# A nanobody against a PqqD family chaperone

The starting design is a nanobody (VHH) that lays its CDR3 loop along a strand of the target and reaches into the adjoining helices. That target is a PqqD family chaperone of lasso peptide biosynthesis, from Actinomycetes. Every structure and effect described here is predicted, and none rests on a binding measurement.

Target sequence: MPLRPHMTLTETEQGMVLLDEASGRYWTLNATGAAVLRMLLDGDSVEDAVGTLRRRHPDSAERVTADVEAFVRSLRDAEVIVP

Starting design: EVQLLESGGGLVQPGGSLRLSCAASGFTIRDYAMSWVRQAPGKGPEWVSGISAYSGTPYYADSVKGRFTISRDNSKNTLYLQMNSLRAEDTAVYYCARMEDHGIYNEIAYRGQGTLVTVSS

Computed backbone of the complex, before any changes:
Amino acid sequence: MPLRPHMTLTETEQGMVLLDEASGRYWTLNATGAAVLRMLLDGDSVEDAVGTLRRRHPDSAERVTADVEAFVRSLRDAEVIVP
Amino acid sequence: EVQLLESGGGLVQPGGSLRLSCAASGFTIRDYAMSWVRQAPGKGPEWVSGISAYSGTPYYADSVKGRFTISRDNSKNTLYLQMNSLRAEDTAVYYCARMEDHGIYNEIAYRGQGTLVTVSS
């Protein structure tokens, strides 16, 4: 899923900041959130990203799923990713 | 009611310093990640700095790292941005923002009205 042109990614010590320069909305991502975004930008589906994270965090699999789905929903609601 | 009120902006010469304040009401500032964002006239917004909930770990954009310091005073419920070695490109309206934690990300929930910083000879 490519980002729209007005989006800026900034790496941080603990993750990433995603900024929509058109609206001023932004997301600060921890290491897990940054990994999700990279997987989606590489062409992975949401289901693939969830599956990868569930394997990495088996103790919190349901929370991981909910967090990823909420993150993707927030990006779609802000219209910052191409469907 | 959540309110954020920025102050401390003004006109300053290149190389100068300013300290911005953001007085928060309606919530306890320690419990939320907070950020500073700026918008130069005629340009899109730019994230400047953030501070995590509770531990208060600071984060900075590369463009300001080493020159700006984010901090907070929990007893005054106030967020600060100390800006040193100011440059013309730092001219912008600066906004304080409260973030909402969603586990793997934080997202802006509230923003103040901003305070103008002008860096000019």

Residues are numbered sequentially along each chain, without an antibody numbering scheme.

CDR3 pairs with the target backbone to backbone: binder I104 with target N30, N106 with T28, and I108 with Y26. The side chains of binder I104 and Y105 lie against the helices around target F71, while binder E107 forms a salt bridge with target R25. Target Y26 is surrounded by binder S35, V37, W47, M99 and I108. Further out, binder P45 meets target E21, and binder Y59 meets target Q14.

Each variant is made from, and compared with, the best design so far, called the reference. At first this is the starting design.

## The strand pairing at target T28

N106D replaces a CDR3 asparagine whose backbone is hydrogen bonded to that of target T28. The interaction made by this variant is predicted to keep about the strength of the reference, and the substitution is not adopted. Aspartate preserves the pairing and adds a hydrogen bond to T28, whose value may be offset by the cost of drawing a charged group away from water.

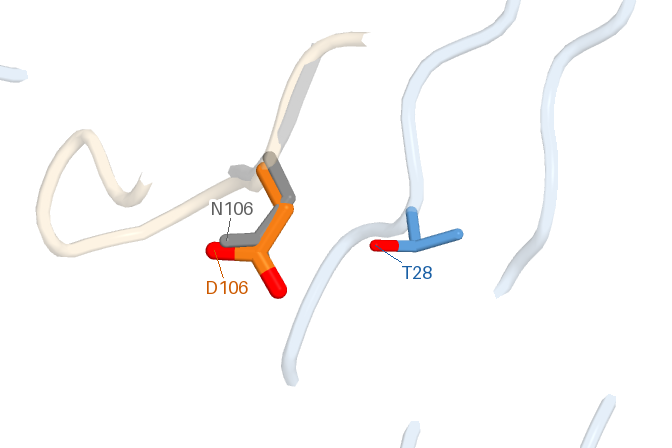
N106D beside target T28, with the old side chain in gray, the new one in orange and the target in blue. Throughout, dashed lines are the polar contacts of just the one model drawn; only those that persist from model to model count as bonds in the text.

N106F puts an aromatic ring at the same position opposite target T28. This variant is expected to lose a great deal of affinity. It cannot be placed reliably on the target, so the cause is uncertain, but a bulky nonpolar ring may suit this polar spot poorly.

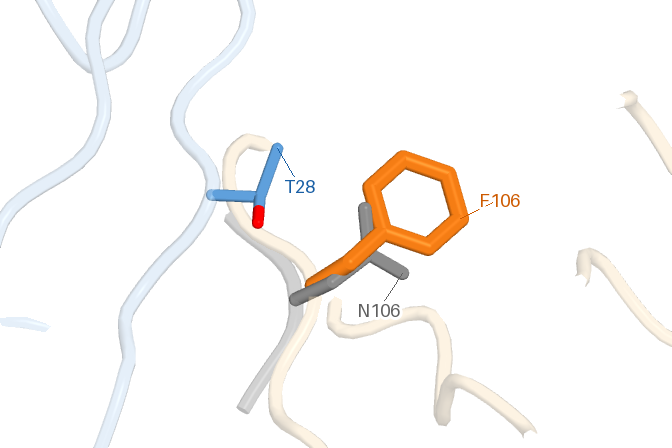
N106F beside target T28.

N106Y/I108M changes both the partner of target T28 and the CDR3 isoleucine that pairs with and leans against target Y26. The predicted interaction suffers. No dependable structure emerges, and the loss cannot be divided between the substitutions.

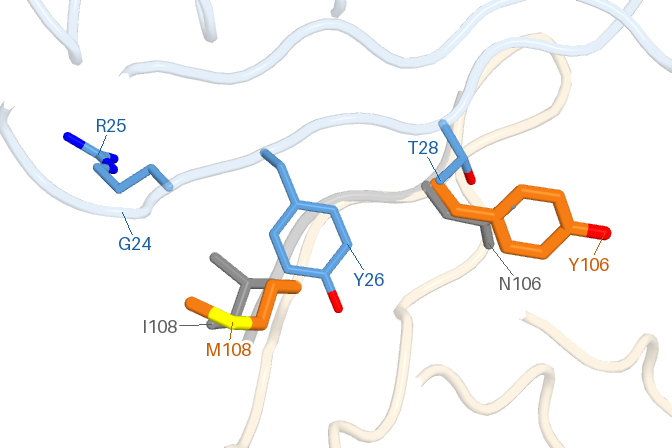
N106Y/I108M with target G24, R25, Y26 and T28.

N106S offers target T28 a smaller polar neighbor than asparagine. With it, the binder is predicted to hold the target about as firmly, and the reference stays unchanged. The backbone bond to T28 survives; elsewhere, binder E107 gains a hydrogen bond to target W27 while binder I108 loses its backbone bond to target Y26. Position 106 seems to work mainly through its backbone, accepting several small polar side chains.

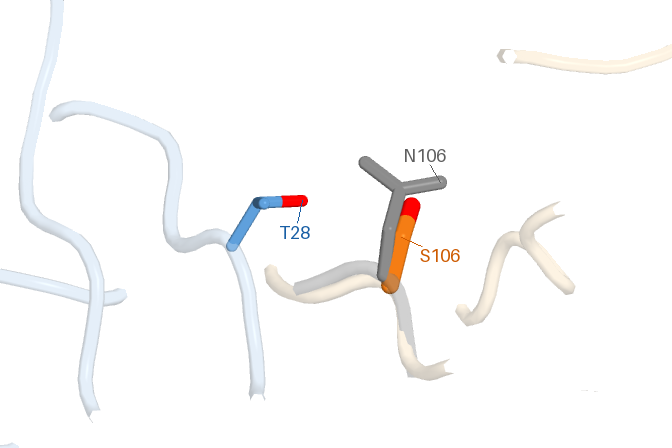
N106S beside target T28.

## Target Y26 and the helical pocket

M99I/I104F alters two CDR3 residues: M99 touches target Y26, and I104 fills a pocket formed by target T32, G33, D67, V68 and F71. The modelled interaction loses much of its strength against the reference. There is no trustworthy structure to inspect. Phenylalanine may overfill the pocket, although the branched residue at 99 could also contribute.

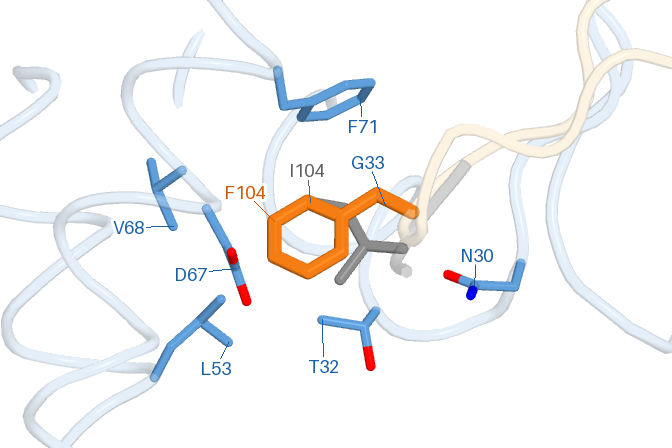
I104F among target N30, T32, G33, L53, D67, V68 and F71.

I108L moves a methyl branch in the residue that contacts target Y26 through both backbone and side chain. The variant is predicted to gain affinity, and it becomes the reference. Leucine makes the same contacts, so these do not explain the gain. Branching one carbon further from the backbone may simply allow a more comfortable fit.

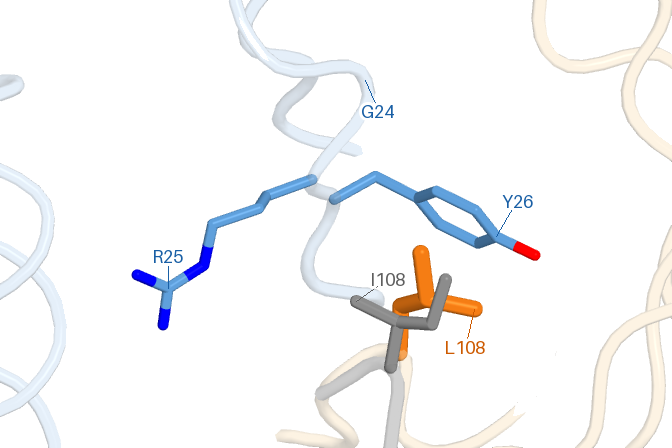
I108L with target G24, R25 and Y26.

L108M exchanges that leucine beside target Y26 for an unbranched side chain. The computed interaction suffers. Methionine keeps the Y26 contacts, and binder P45 even gains a contact with target G24. One plausible cost is flexibility, since methionine has more freedom to give up on binding.

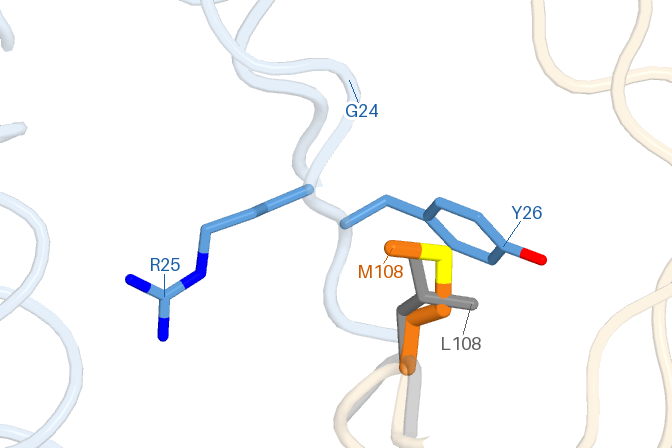
L108M with target G24, R25 and Y26.

Y105H shrinks the CDR3 ring that rests against target W27, L29, A70, F71 and S74 and hydrogen bonds to the A70 backbone. With histidine, the binder is predicted to hold the target less firmly. The new ring still meets W27, L29 and F71, but loses A70 and S74. Binder L108 also loses its backbone bond to target Y26, while binder P45 picks up target G24. Tyrosine's length and hydroxyl probably help it span from strand to helix.

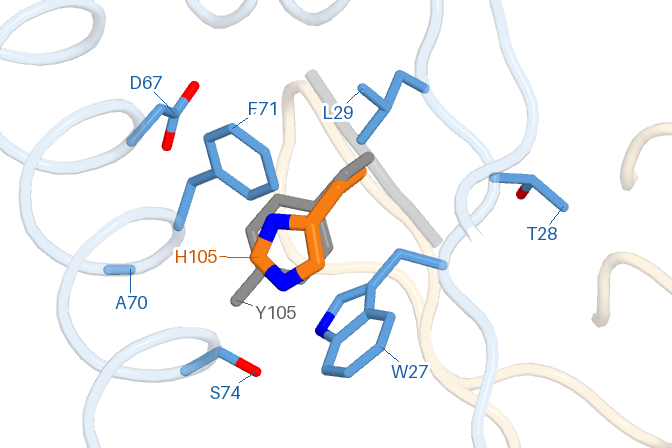
Y105H with target W27, T28, L29, D67, A70, F71 and S74.

I104L swaps isomers at the residue that pairs with target N30 and occupies the helical pocket. The predicted interaction loses a great deal of strength. Leucine keeps the backbone bond and most pocket contacts but no longer touches target G33, and neighboring binder Y105 loses target A70 and S74, hydrogen bond included. The pocket appears to select for shape, with a misfit displacing the next residue. The same exchange can thus help at 108 and harm at 104.

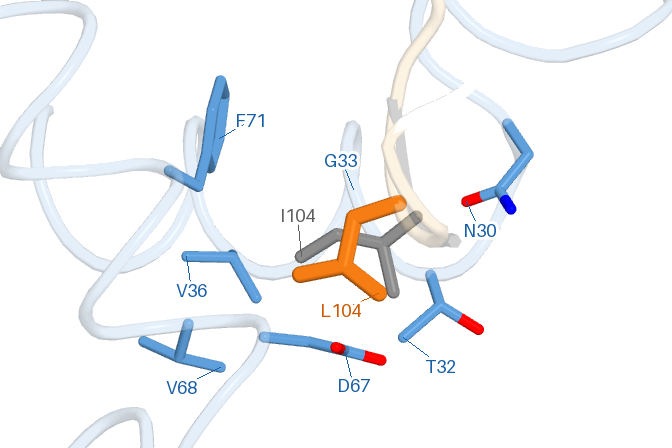
I104L among target N30, T32, G33, V36, D67, V68 and F71.

## CDR1 and the margins of the interface

I29V/L108M shortens a CDR1 residue that has no steady target contact and replaces the leucine against target Y26. The variant is expected to lose affinity. V29 stays out of the interface, while M108 keeps the Y26 contacts and also touches target R25. The result resembles L108M alone, which points to methionine as the likely cause.

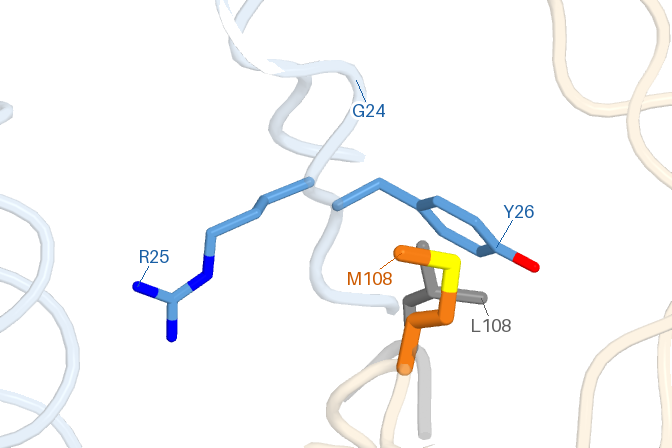
L108M, from I29V/L108M, with target G24, R25 and Y26.

I29V alone removes a methyl group from that same noncontacting CDR1 position. The predicted interaction is essentially unaffected, and the reference keeps I29. Valine makes no steady contact either, which supports assigning the previous loss to L108M.

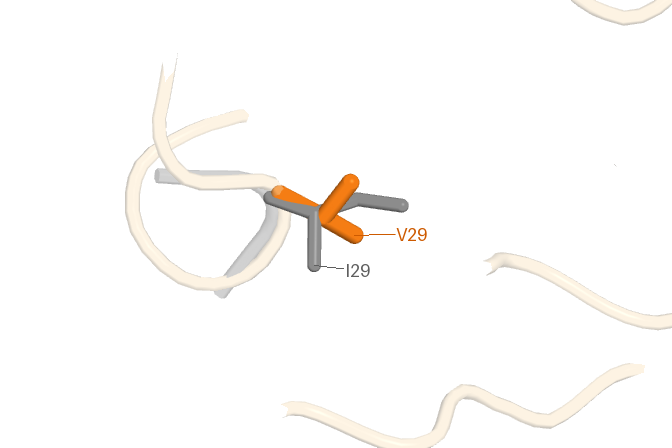
I29V, with no target residue near enough to be drawn.

D101Y/N106D changes a CDR3 aspartate with no steady contact, together with N106, which in this reference has both the backbone pairing and a further hydrogen bond to target T28. With these substitutions, the binder is predicted to hold the target more firmly, and both join I108L in the reference. D106 keeps the T28 bonds, and Y101 only grazes target R63. Because N106D was neutral earlier, tyrosine may be responsible, but D101Y is never tested alone, and so faint a contact explains little.

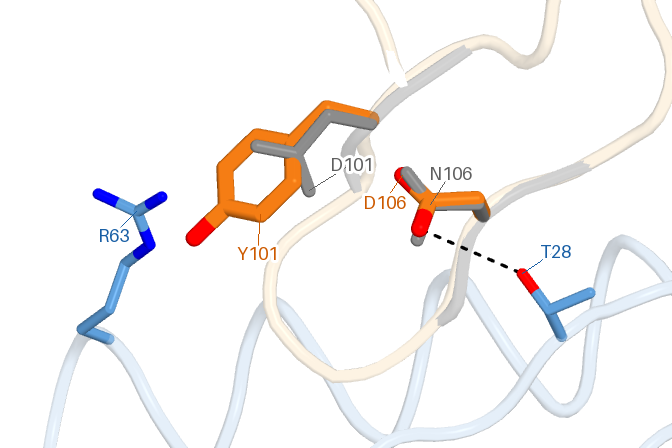
D101Y/N106D with target T28 and R63.

## The CDR3 core and its neighbors

D106P/L108W replaces the residues that pair with target T28 and Y26. The modelled interaction is far weaker than that of the reference, and no reliable binding geometry emerges. Proline lacks the backbone NH used in strand pairing, and tryptophan is much larger than leucine, so either could disrupt this stretch.

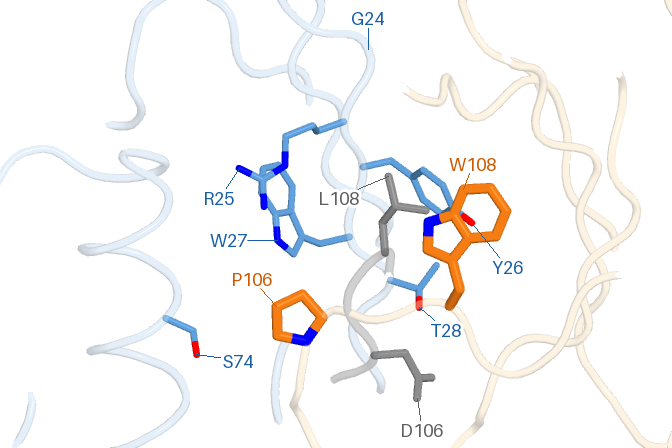
D106P/L108W with target G24, R25, Y26, W27, T28 and S74.

I104S/Y105M changes the isoleucine in the helical pocket and the tyrosine spanning target W27 to A70. The variant is predicted to lose much of its affinity, and its position on the target is unresolved. Serine probably leaves the pocket underfilled, while methionine offers neither ring nor hydroxyl; their separate effects are unknown.

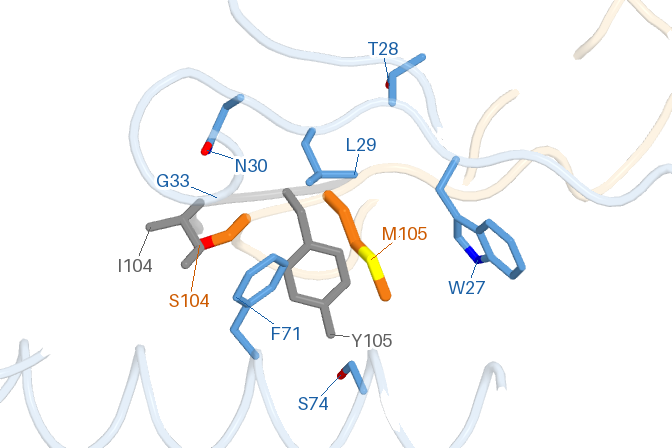
I104S/Y105M with target W27, T28, L29, N30, G33, F71 and S74.

Y101K/I104T alters the light contact with target R63 and the pocket residue beside target G33 and F71. The computed interaction suffers severely, leaving no convincing complex. Threonine branches as isoleucine does but is shorter and polar, and lysine could be repelled by R63. Either might account for the loss.

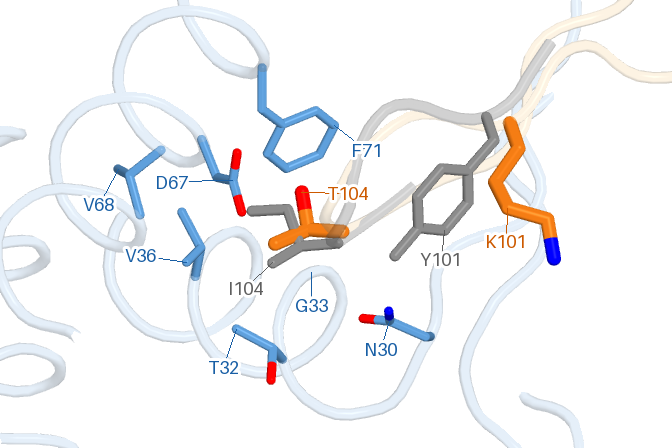
Y101K/I104T with target N30, T32, G33, V36, D67, V68 and F71.

S35G/D106L removes the CDR1 side chain that touches and hydrogen bonds to target Y26, and makes the partner of target T28 nonpolar. With this pair, the binder is predicted to hold the target far less firmly. Its placement is uncertain. Both substitutions remove hydrogen bonding groups, which offers a possible explanation without singling out either.

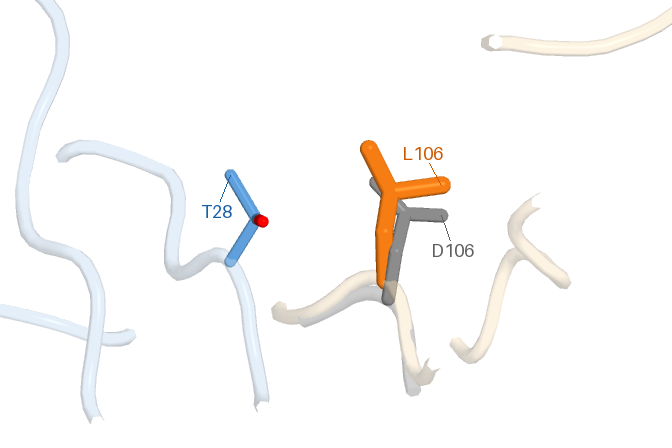
D106L beside target T28.

S35V/I104G replaces the same serine next to target Y26 and strips the side chain from the helical pocket. The predicted interaction falls far below the strength of the reference, with no settled arrangement of the chains. Glycine would presumably empty the pocket and loosen the loop, while valine cannot supply serine's hydrogen bond.

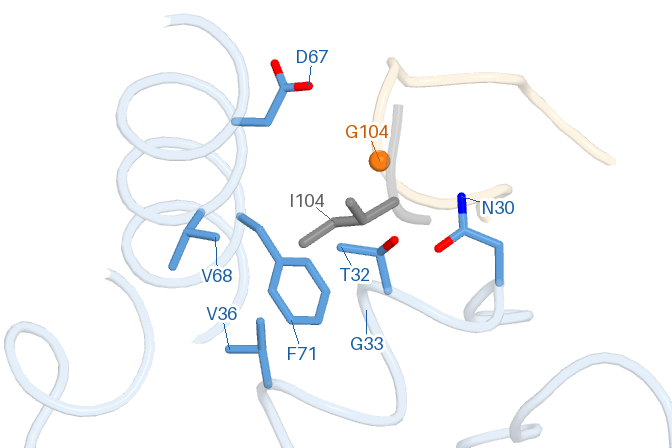
I104G among target N30, T32, G33, V36, D67, V68 and F71.

Y101V/L108F takes away the ring that grazes target R63 and introduces one in place of the leucine against target Y26. The variant is expected to lose affinity heavily, and its contacts cannot be assigned with confidence. Crowding at 108 would agree with the earlier tryptophan variant, but neither aromatic substitution is tested alone.

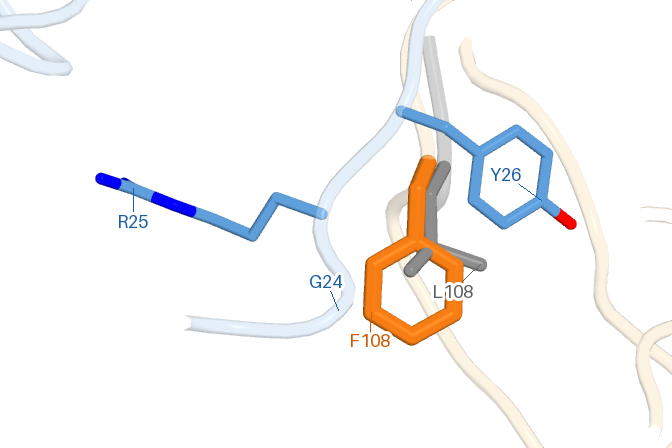
L108F with target G24, R25 and Y26.

Y105F/E107K removes the hydroxyl that bonds to target A70 and reverses the charge of the CDR3 glutamate, which pairs with target R25, touches W27 and hydrogen bonds to S74. The predicted interaction suffers greatly. No credible bound structure is available, but repulsion between lysine and R25 is a reasonable suspect, and the missing hydroxyl may add to it.

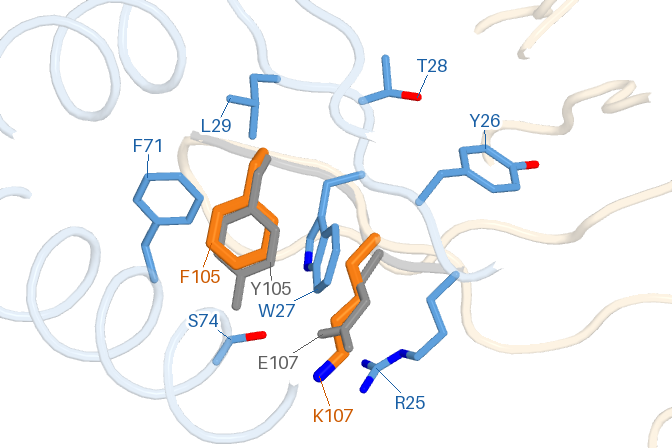
Y105F/E107K with target R25, Y26, W27, T28, L29, F71 and S74.

## The interface as a whole

The best design overall is D101Y/N106D/I108L. It is predicted to bind far better than the starting design, and its modelled interface is moderately confident.

Final design: EVQLLESGGGLVQPGGSLRLSCAASGFTIRDYAMSWVRQAPGKGPEWVSGISAYSGTPYYADSVKGRFTISRDNSKNTLYLQMNSLRAEDTAVYYCARMEYHGIYDELAYRGQGTLVTVSS

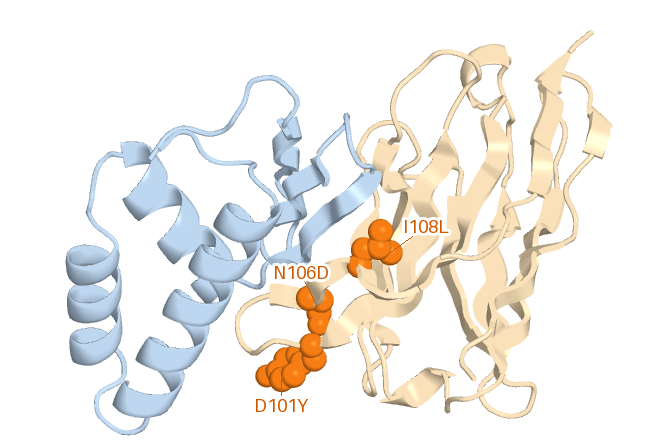
The final complex, with the target in pale blue, the binder in pale orange and the side chains of D101Y/N106D/I108L as orange spheres.

The predictions favor a binder whose CDR3 backbone pairs with target Y26, T28 and N30, with binder positions 104 to 108 carrying the interface. Position 104 favors isoleucine for the helical pocket, where even leucine does far worse. At 105, tyrosine reaches from target W27 to A70, and histidine falls short. Position 106 accepts small polar aspartate, asparagine or serine, and 108 prefers leucine to isoleucine or methionine.

The predictions also favor keeping glutamate at 107 opposite target R25, serine at 35 within the largely hydrophobic surround of target Y26, and tyrosine at 101, although the evidence for these comes from paired substitutions. They argue against resizing the residue at 104 or putting a bulky nonpolar group at 106 and, less directly, against proline in the paired strand, large rings at 108 and positive charge at 107.